Q: The target is galectin-related protein, and the binder is a nanobody.

Target sequence: MAGSVADSDAVVKLDDGHLNNSLGSPVQADVYFPRLIVPFCGHIKGGMRPGKKVLVMGIVDLNPESFAISLTCGDSEDPPADVAIELKAVFTDRQLLRNSCISGERGEEQSAIPYFPFIPDQPFRVEILCEHPRFRVFVDGHQLFDFYHRIQTLSAIDTIKINGDLQITKLG

Starting nanobody: QLQLVESGGGLVQAGGSLRLSCTASGSVLSMGWFRQGPGKEREFVAYIWLKDGTIYYADSVKGRFTISRDNAKNTLYLQMNSLKSEDTAVYYCAAKGDDDSGELVWGKGTRVTVSS

Modelled complex:
């Protein structure tokens, strides 16, 4: 049974949401454990709200350059959907960058972290917890930073996108 | 199953030094130290990525604490110098094993008390 949620021909659901993979095919979550293909795009049913947590588990590629996990308002490419938060891991200088992009304009980028937690070729666990004022972001069970909301209509933040040098092993 | 055993905590006077040890029972990819002071949340202290030896320190301990490792004994050390009363805490070893869990494994902690 799933309490969670993709592959190239299937839709993966987050706890109370419905995710589309990059091919957009819906499936019943209770009867499938779909393969999760990067680049990935999924739907968060009802969008974000205080108390909602998004889980991403994956394995970093052997020779990674970067990967990104984004929460967005829909999945439009033209005009590009607003990005509430993009978490970008950059392996060349071991940065974990966070920013928004609203109406095509990037906000102030944040980069402070206590340590870089991602290891090439190794599993990781990212949790994004939505609270009233901010997202709290945990890696491997430990909070690395928070990110105060720049998009105030939290329910509009209804899409997760995952791109770059990783394999996804579990979404929830 | 990966297990971590900390030792070396105790009572020390302000300005003094103490060395903590953490021995891992299995293969680890990264290890570090966190601490939890009275009435506070657990906070980062120092961390090492074992594949290439990269080390991170919290700003509050830079220049005073040094992390090091004995690979033959699978043991992580935290040398704590110039201790202050605000360093009083339970110190926890944490490690990321080479399994598929994706979570840090934690030790039981060792108490450090810095008296004035």
């Amino acid at each position: 049974m799933a309490g969670s949620v993709a592959d190239s021909d299937a839709v993966v659901k987050l706890d109370d949401g419905h995710l589309n993979n990059s091919l957009g095919s819906p499936v019943q979550a209770d009867v499938y454990f779909p393969r999760l293909i990067v680049p990935f795009c999924g739907h968060i049913k009802g969008g974000m709200r205080p108390g909602k947590k998004v889980l991403v588990m994956g394995i970093v590629d052997l020779n990674p350059e970067s990967f990104a996990i984004s929460l967005t308002c829909g999945d439009s490419e033209d005009p590009p959907a607003d990005v509430a938060i993009e978490l970008k891991a950059v392996f060349t200088d071991r940065q974990l960058l966070r920013n928004s992009c609203i109406s095509g304009e990037r906000g102030e980028e944040q980069s402070a972290i206590p340590y870089f937690p991602f290891i090439p070729d190794q599993p990781f666990r990212v949790e994004i917890l939505c609270e009233h004022p901010r997202f709290r972001v945990f890696v491997d069970g430990h909070q690395l930073f928070d990110f105060y909301h720049r998009i105030q209509t939290l329910s509009a933040i209804d899409t997760i996108k995952i791109n770059g040098d990783l394999q996804i092993t579990k979404l929830g | 199953q990966l297990q971590l055993v900390e030792s070396g905590g105790g009572l020390v006077q302000a300005g003094g030094s103490l060395r903590l040890s953490c021995t891992a029972s299995g293969s680890v990819l990264s290890m570090g130290w966190f601490r939890q002071g009275p009435g506070k949340e657990r906070e980062f202290v120092a961390y090492i990525w074992l594949k290439d030896g990269t080390i991170y320190y919290a700003d509050s301990v830079k220049g005073r604490f040094t992390i090091s490792r004995d690979n033959a004994k699978n043991t992580l050390y935290l040398q704590m110098n110039s201790l202050k009363s605000e360093d009083t805490a339970v110190y926890y070893c944490a490690a990321k094993g080479d399994d598929d869990s994706g979570e840090l494994v934690w030790g039981k902690g060792t108490r450090v008390t810095v008296s004035s």

What is the site like?

A: All structures and binding effects here are computed, with nothing measured. The target offers a hydrophobic stretch from P114 to P120, strand residues Q122 to R125, and nearby R94, D140 and H142. Numbering is sequential along each chain, without an antibody scheme.

Q: In the first trial, does the binder variant K96L/D100L weaken or strengthen the predicted association?

A: It weakens it greatly. Binder K96 forms a salt bridge with target D140 and a hydrogen bond to the P123 backbone, while binder D100 only grazes target M57 and P123. The variant cannot be placed reliably. Leucine can make neither of lysine's polar bonds, a plausible cause. The start remains the reference, the best design so far, on which each trial builds.

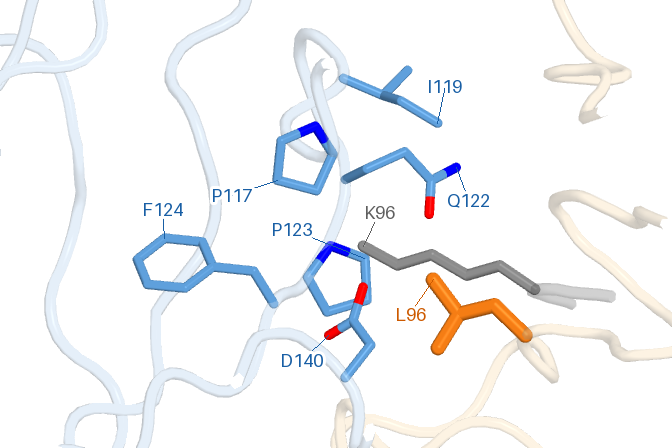
K96L near target P123 and D140, with the old side chain gray, the new one orange and target residues blue. The close-ups each come from a single predicted structure, whose polar contacts are dashed; the discussion ignores those that don't recur across predictions.

Q: Would D98T/E103D be a step backward?

A: No, a large predicted step forward, and the new reference. Binder D98 brushes target Q122, whereas T98 has no lasting contact. Binder D103 keeps the salt bridge to target R125 and also rests against D140. This trial cannot apportion the credit.

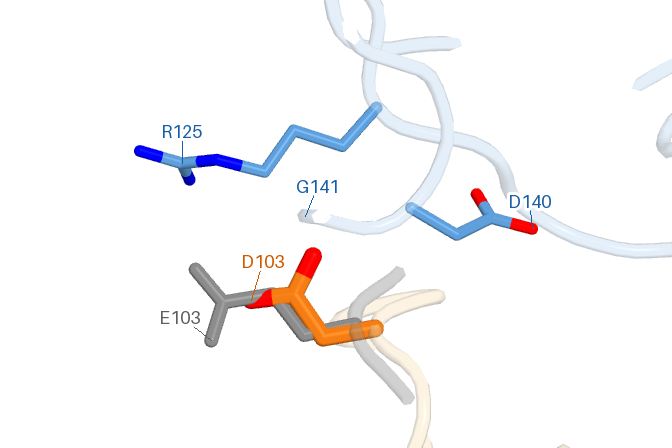
E103D beside target R125 and D140.

Q: Would D100L alone disrupt binding?

A: No, predicted binding looks undisturbed, and the reference stays. Aspartate skims target P123, and leucine skims M57 and P123. That points to K96L as the likelier cause of the earlier loss.

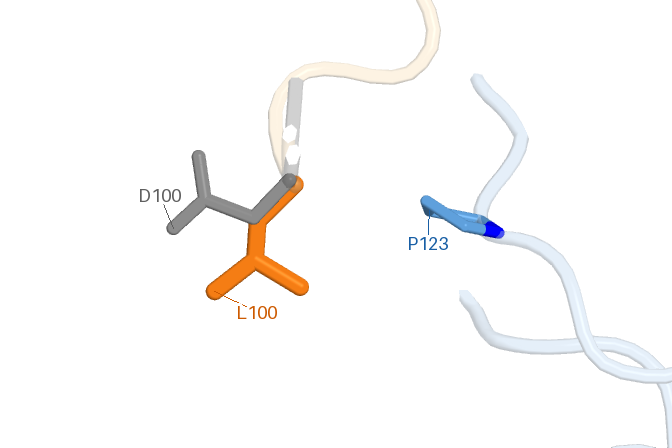
D100L beside target P123.

Q: Does G102S give better affinity than the reference has?

A: Yes, better predicted affinity, so it is carried forward. Glycine hardly reaches target P123, F124 and D140, while serine settles against P123 and F124, perhaps filling a small gap.

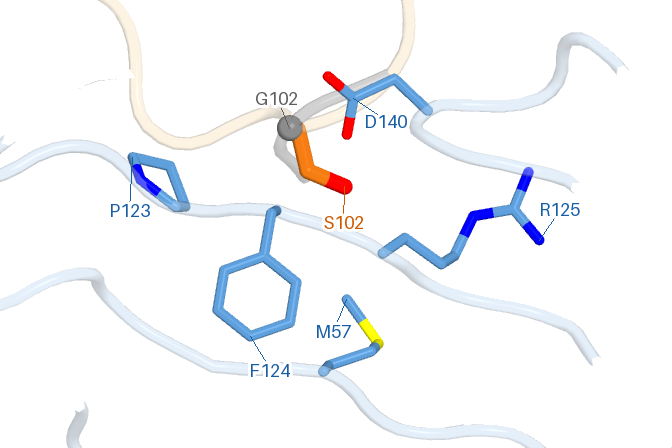
G102S near target P123, F124 and D140.

Q: Does Y56F/S102G weaken or strengthen the association?

A: It weakens it sharply in the model, leaving no dependable pose. In the reference, binder Y56 lies against target Y115. The variant removes Y56's hydroxyl and undoes the helpful serine, so the hydroxyl's own worth is unresolved.

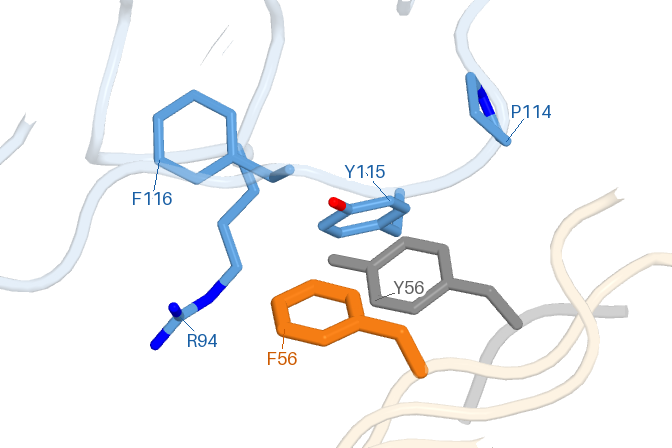
Y56F near target Y115 and F116.

Q: Would Y47L/K96H set this binder back?

A: Yes, predicted binding worsens greatly. Binder L47 loses tyrosine's contact with target Y115. Binder H96 hydrogen-bonds to target D140 but lacks lysine's salt bridge, P123 backbone bond and I119 contact. Binder W49 also loses target R94, F116 and F118 while gaining P117. Either shorter side chain could be responsible.

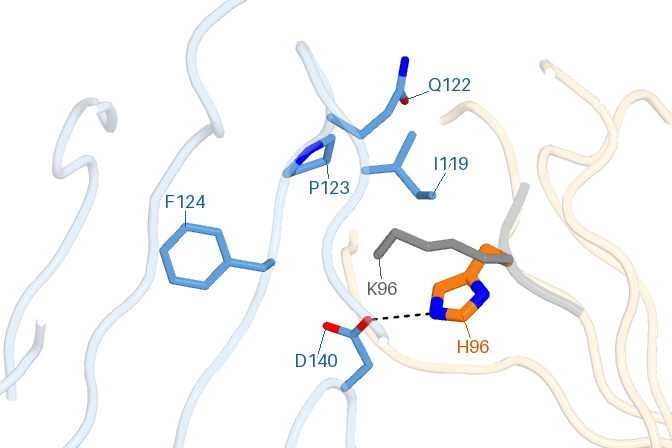
K96H near target I119, P123 and D140.

Q: Would Y47L/W49L disrupt binding?

A: Yes, predicted binding is badly disrupted, and the variant's placement is uncertain. In the reference, binder W49 spans target R94, F116, F118, I119 and P120 and hydrogen-bonds to the F116 backbone, while binder Y47 meets target Y115. Leucines probably cannot cover so broad a surface.

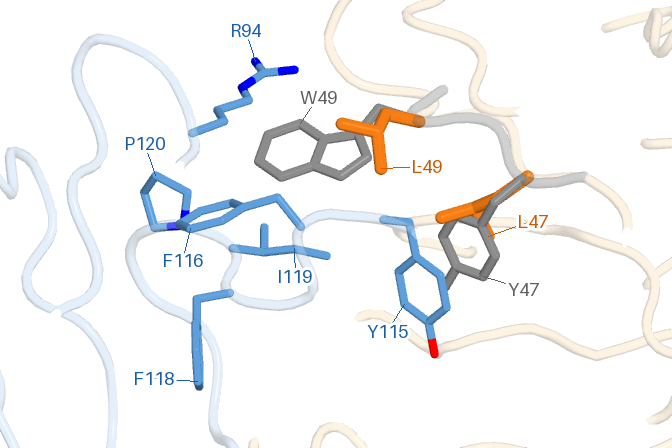
Y47L/W49L overlaid on the reference pose, near target Y115, F116 and I119.

Q: Does L29I/Y56L improve on the reference's affinity?

A: No, its expected affinity is far poorer. Binder L29 ordinarily sits against target I119 and Q122, and binder Y56 against target Y115. Altered branching or the missing ring could spoil the fit, but no trustworthy pose shows which.

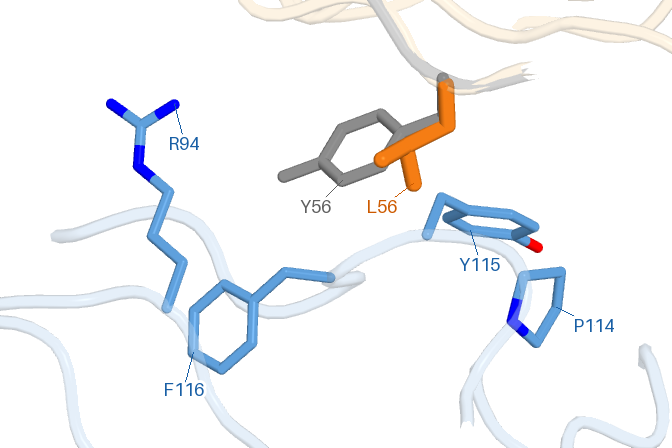
Y56L overlaid on the reference pose, near target Y115 and F116.

Q: Does D103E weaken or strengthen the association?

A: Neither, by prediction, so the reference keeps D103. Both acids pair with target R125 and touch D140. This hints that D98T drives the earlier gain, although the background now differs.

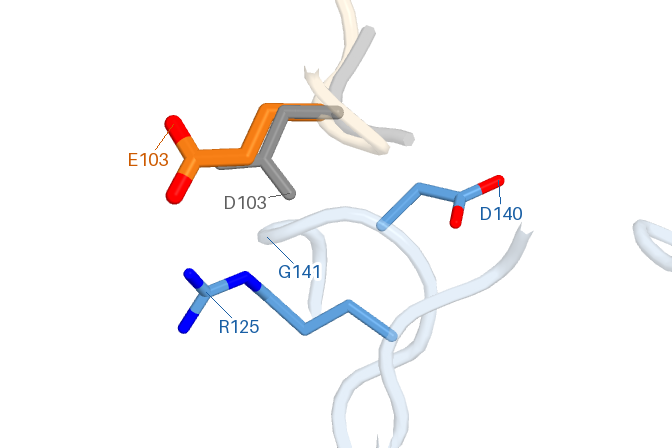
D103E beside target R125 and D140.

Q: Would K96R/D103F be a step backward?

A: Yes, computed binding is far worse. Binder R96 retains the bonds to target P123 and D140 but loses I119. Binder F103 lies against target R125 and G141 without a salt bridge, and binder S102 loses target P123. The missing charge pair is a reasonable suspect, though arginine's bulk may contribute.

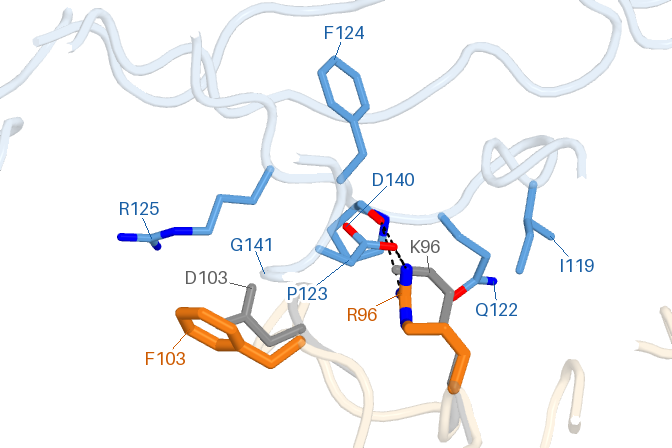
K96R/D103F near target P123, R125 and D140.

Q: Would L29Y/T98N disrupt binding?

A: Yes, predicted binding suffers. Binder Y29 keeps leucine's contacts with target I119 and Q122 and adds a hydrogen bond to Q122, which binder N98 just grazes. These contacts do not explain the decline.

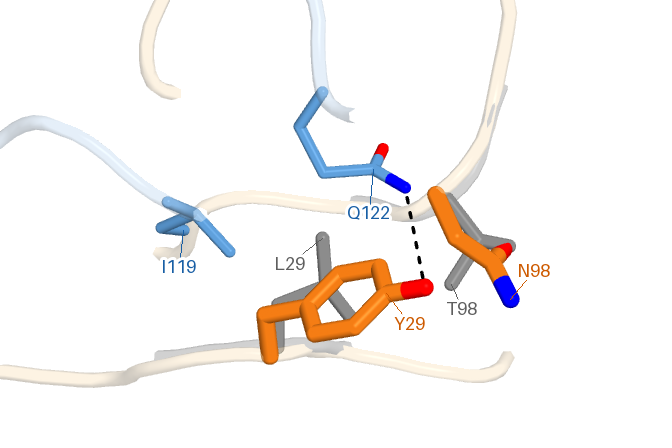
L29Y/T98N beside target I119 and Q122.

Q: Does D100L give better affinity now that the binder carries S102?

A: No, predicted affinity is about equal. Either side chain makes only glancing contact with target P123.

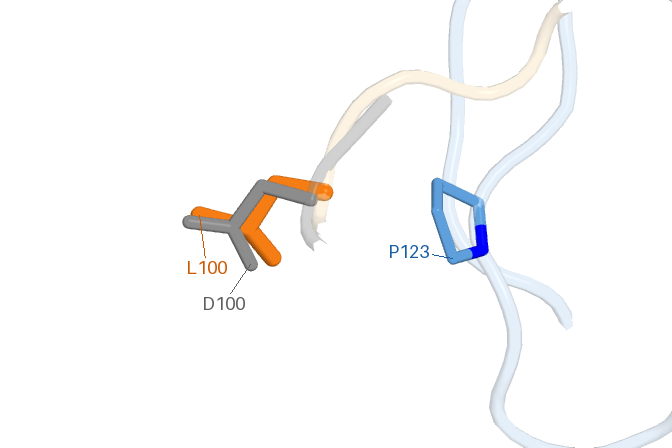
D100L next to target P123.

Q: Does G97S/D100N weaken or strengthen the association?

A: It does neither in the model. Binder position 97 has no steady target contact either way, and N100 brushes target P123 as aspartate does. The reference is unchanged.

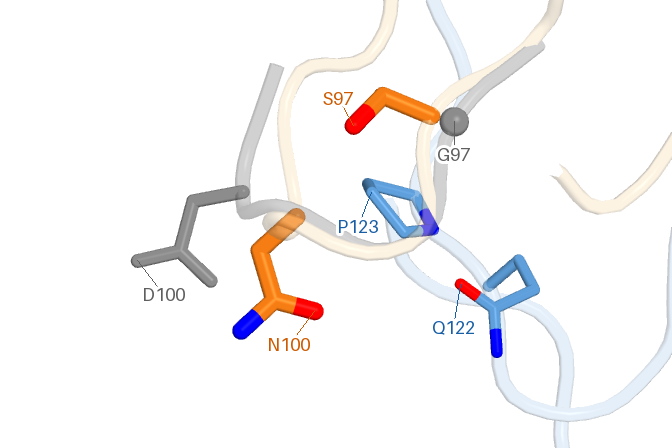
G97S/D100N near target Q122 and P123.

Q: Would S102G/D103Y be a setback?

A: Yes, a large predicted one. Glycine gives up serine's close fit against target P123 and F124. Binder Y103 touches target R125 and G141, but a hydrogen bond replaces the salt bridge to R125. Both losses probably matter.

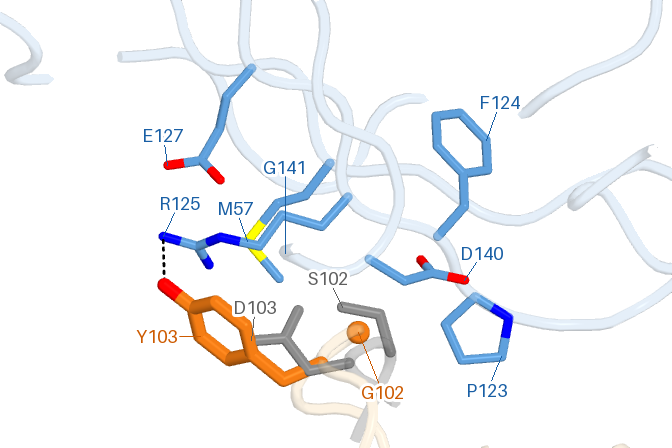
S102G/D103Y near target P123, F124 and R125.

Q: Would S102Y/D103S disrupt binding?

A: Yes, severely in the prediction, with no reliable pose. Tyrosine may be too large for serine's place against target P123 and F124, and binder S103 has no charge to offer target R125.

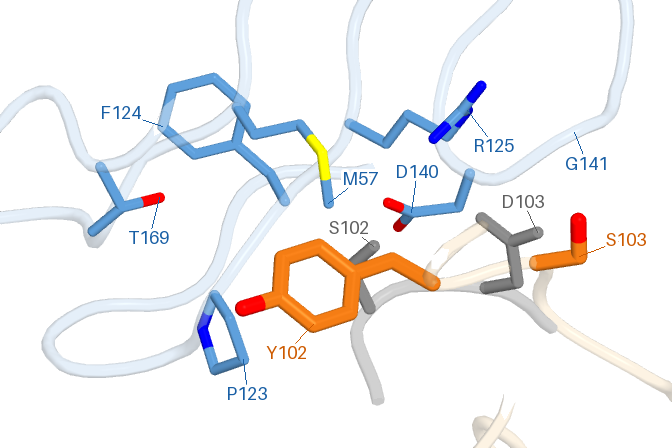
S102Y/D103S near target P123, F124 and R125.

Q: Does D100L/D103E give better affinity than the reference has?

A: Yes, better predicted affinity, making this the new reference. Binder L100 now packs against target P123. Binder E103 keeps the salt bridge to target R125 without aspartate's close approach to the like-charged D140. The binder's S101 backbone gains a hydrogen bond to target R125, and its S102 gains one to the target's F124 backbone. Each mutation alone is neutral on the same background, so together they may let the loop settle differently.

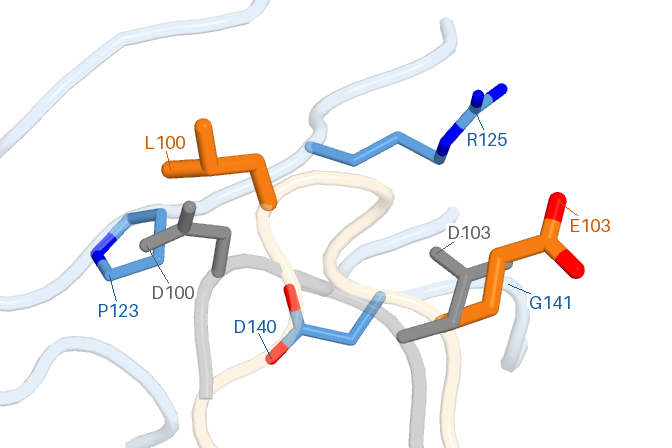
D100L/D103E near target P123, R125 and D140.

Q: Does D52Y/T54E weaken or strengthen the association?

A: It weakens the modelled association greatly. In the reference, target R94 takes a salt bridge from binder D52 and a hydrogen bond from binder T54. In the variant, E54 supplies the bridge, Y52 rests on target P120, and binder K96 loses target I119. Relocating the acid apparently does not compensate, or tyrosine fits poorly.

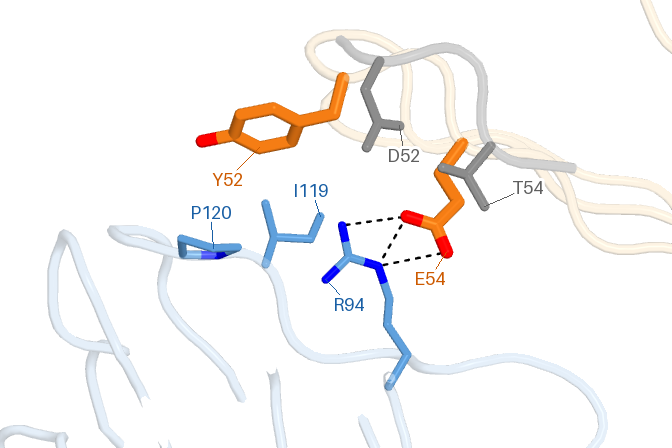
D52Y/T54E near target R94, I119 and P120.

Q: Would T54Q be a step backward?

A: No, the prediction is more like standing still, and T54 stays. Glutamine only grazes target R94, losing threonine's hydrogen bond, and binder S101 loses its bond to target R125. Neither bond seems essential.

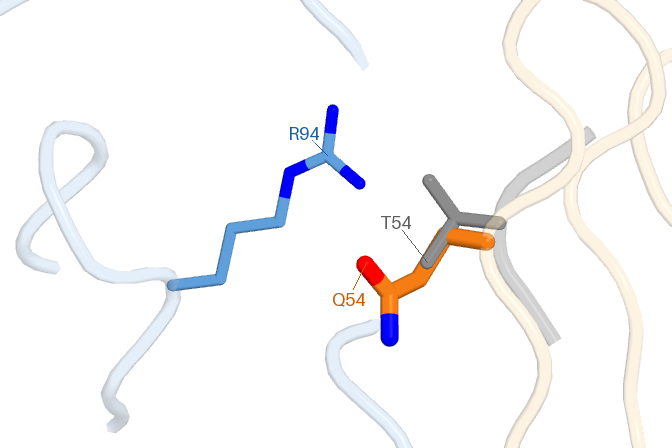
T54Q beside target R94.

Q: Which design is best overall?

A: The one carrying D98T/D100L/G102S, with position 103 back at its starting glutamate. Its predicted binding is far better than the start's, and its interface is modelled with confidence.

Final sequence: QLQLVESGGGLVQAGGSLRLSCTASGSVLSMGWFRQGPGKEREFVAYIWLKDGTIYYADSVKGRFTISRDNAKNTLYLQMNSLKSEDTAVYYCAAKGTDLSSELVWGKGTRVTVSS

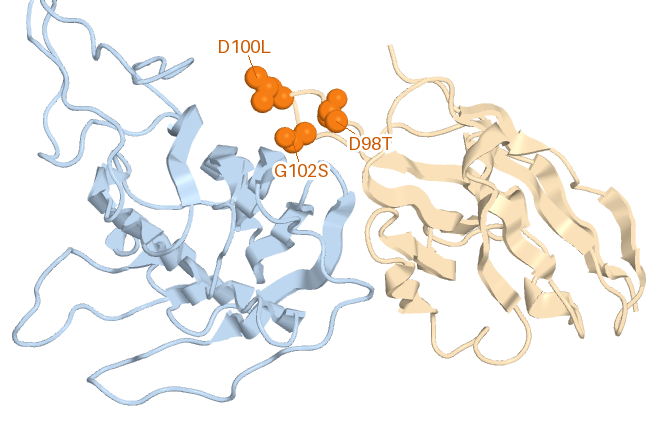
The final complex, with the target pale blue, the binder pale orange and side chains differing from the start as orange spheres.

Q: What does this target want from a binder?

A: The predictions favor aromatic cover for the target's hydrophobic loop: binder F34, F44, Y47 and Y56 around target Y115, and binder W49 across target F116 and F118 to P120, with binder L29 alongside. They also favor complementary charges: binder K96 for target D140, binder D52 for target R94, and an acid at binder 103 for target R125.

Elsewhere on the binder, they favor a small serine at 102, probably threonine at 98, and leucine at 100 when paired with E103. Positions 54, 97 and 100 tolerate the substitutions tried in neutral variants. The predictions argue against trading the aromatics for leucine, replacing K96 or D52, or removing the acid at 103, though each of those warnings rests on paired mutations.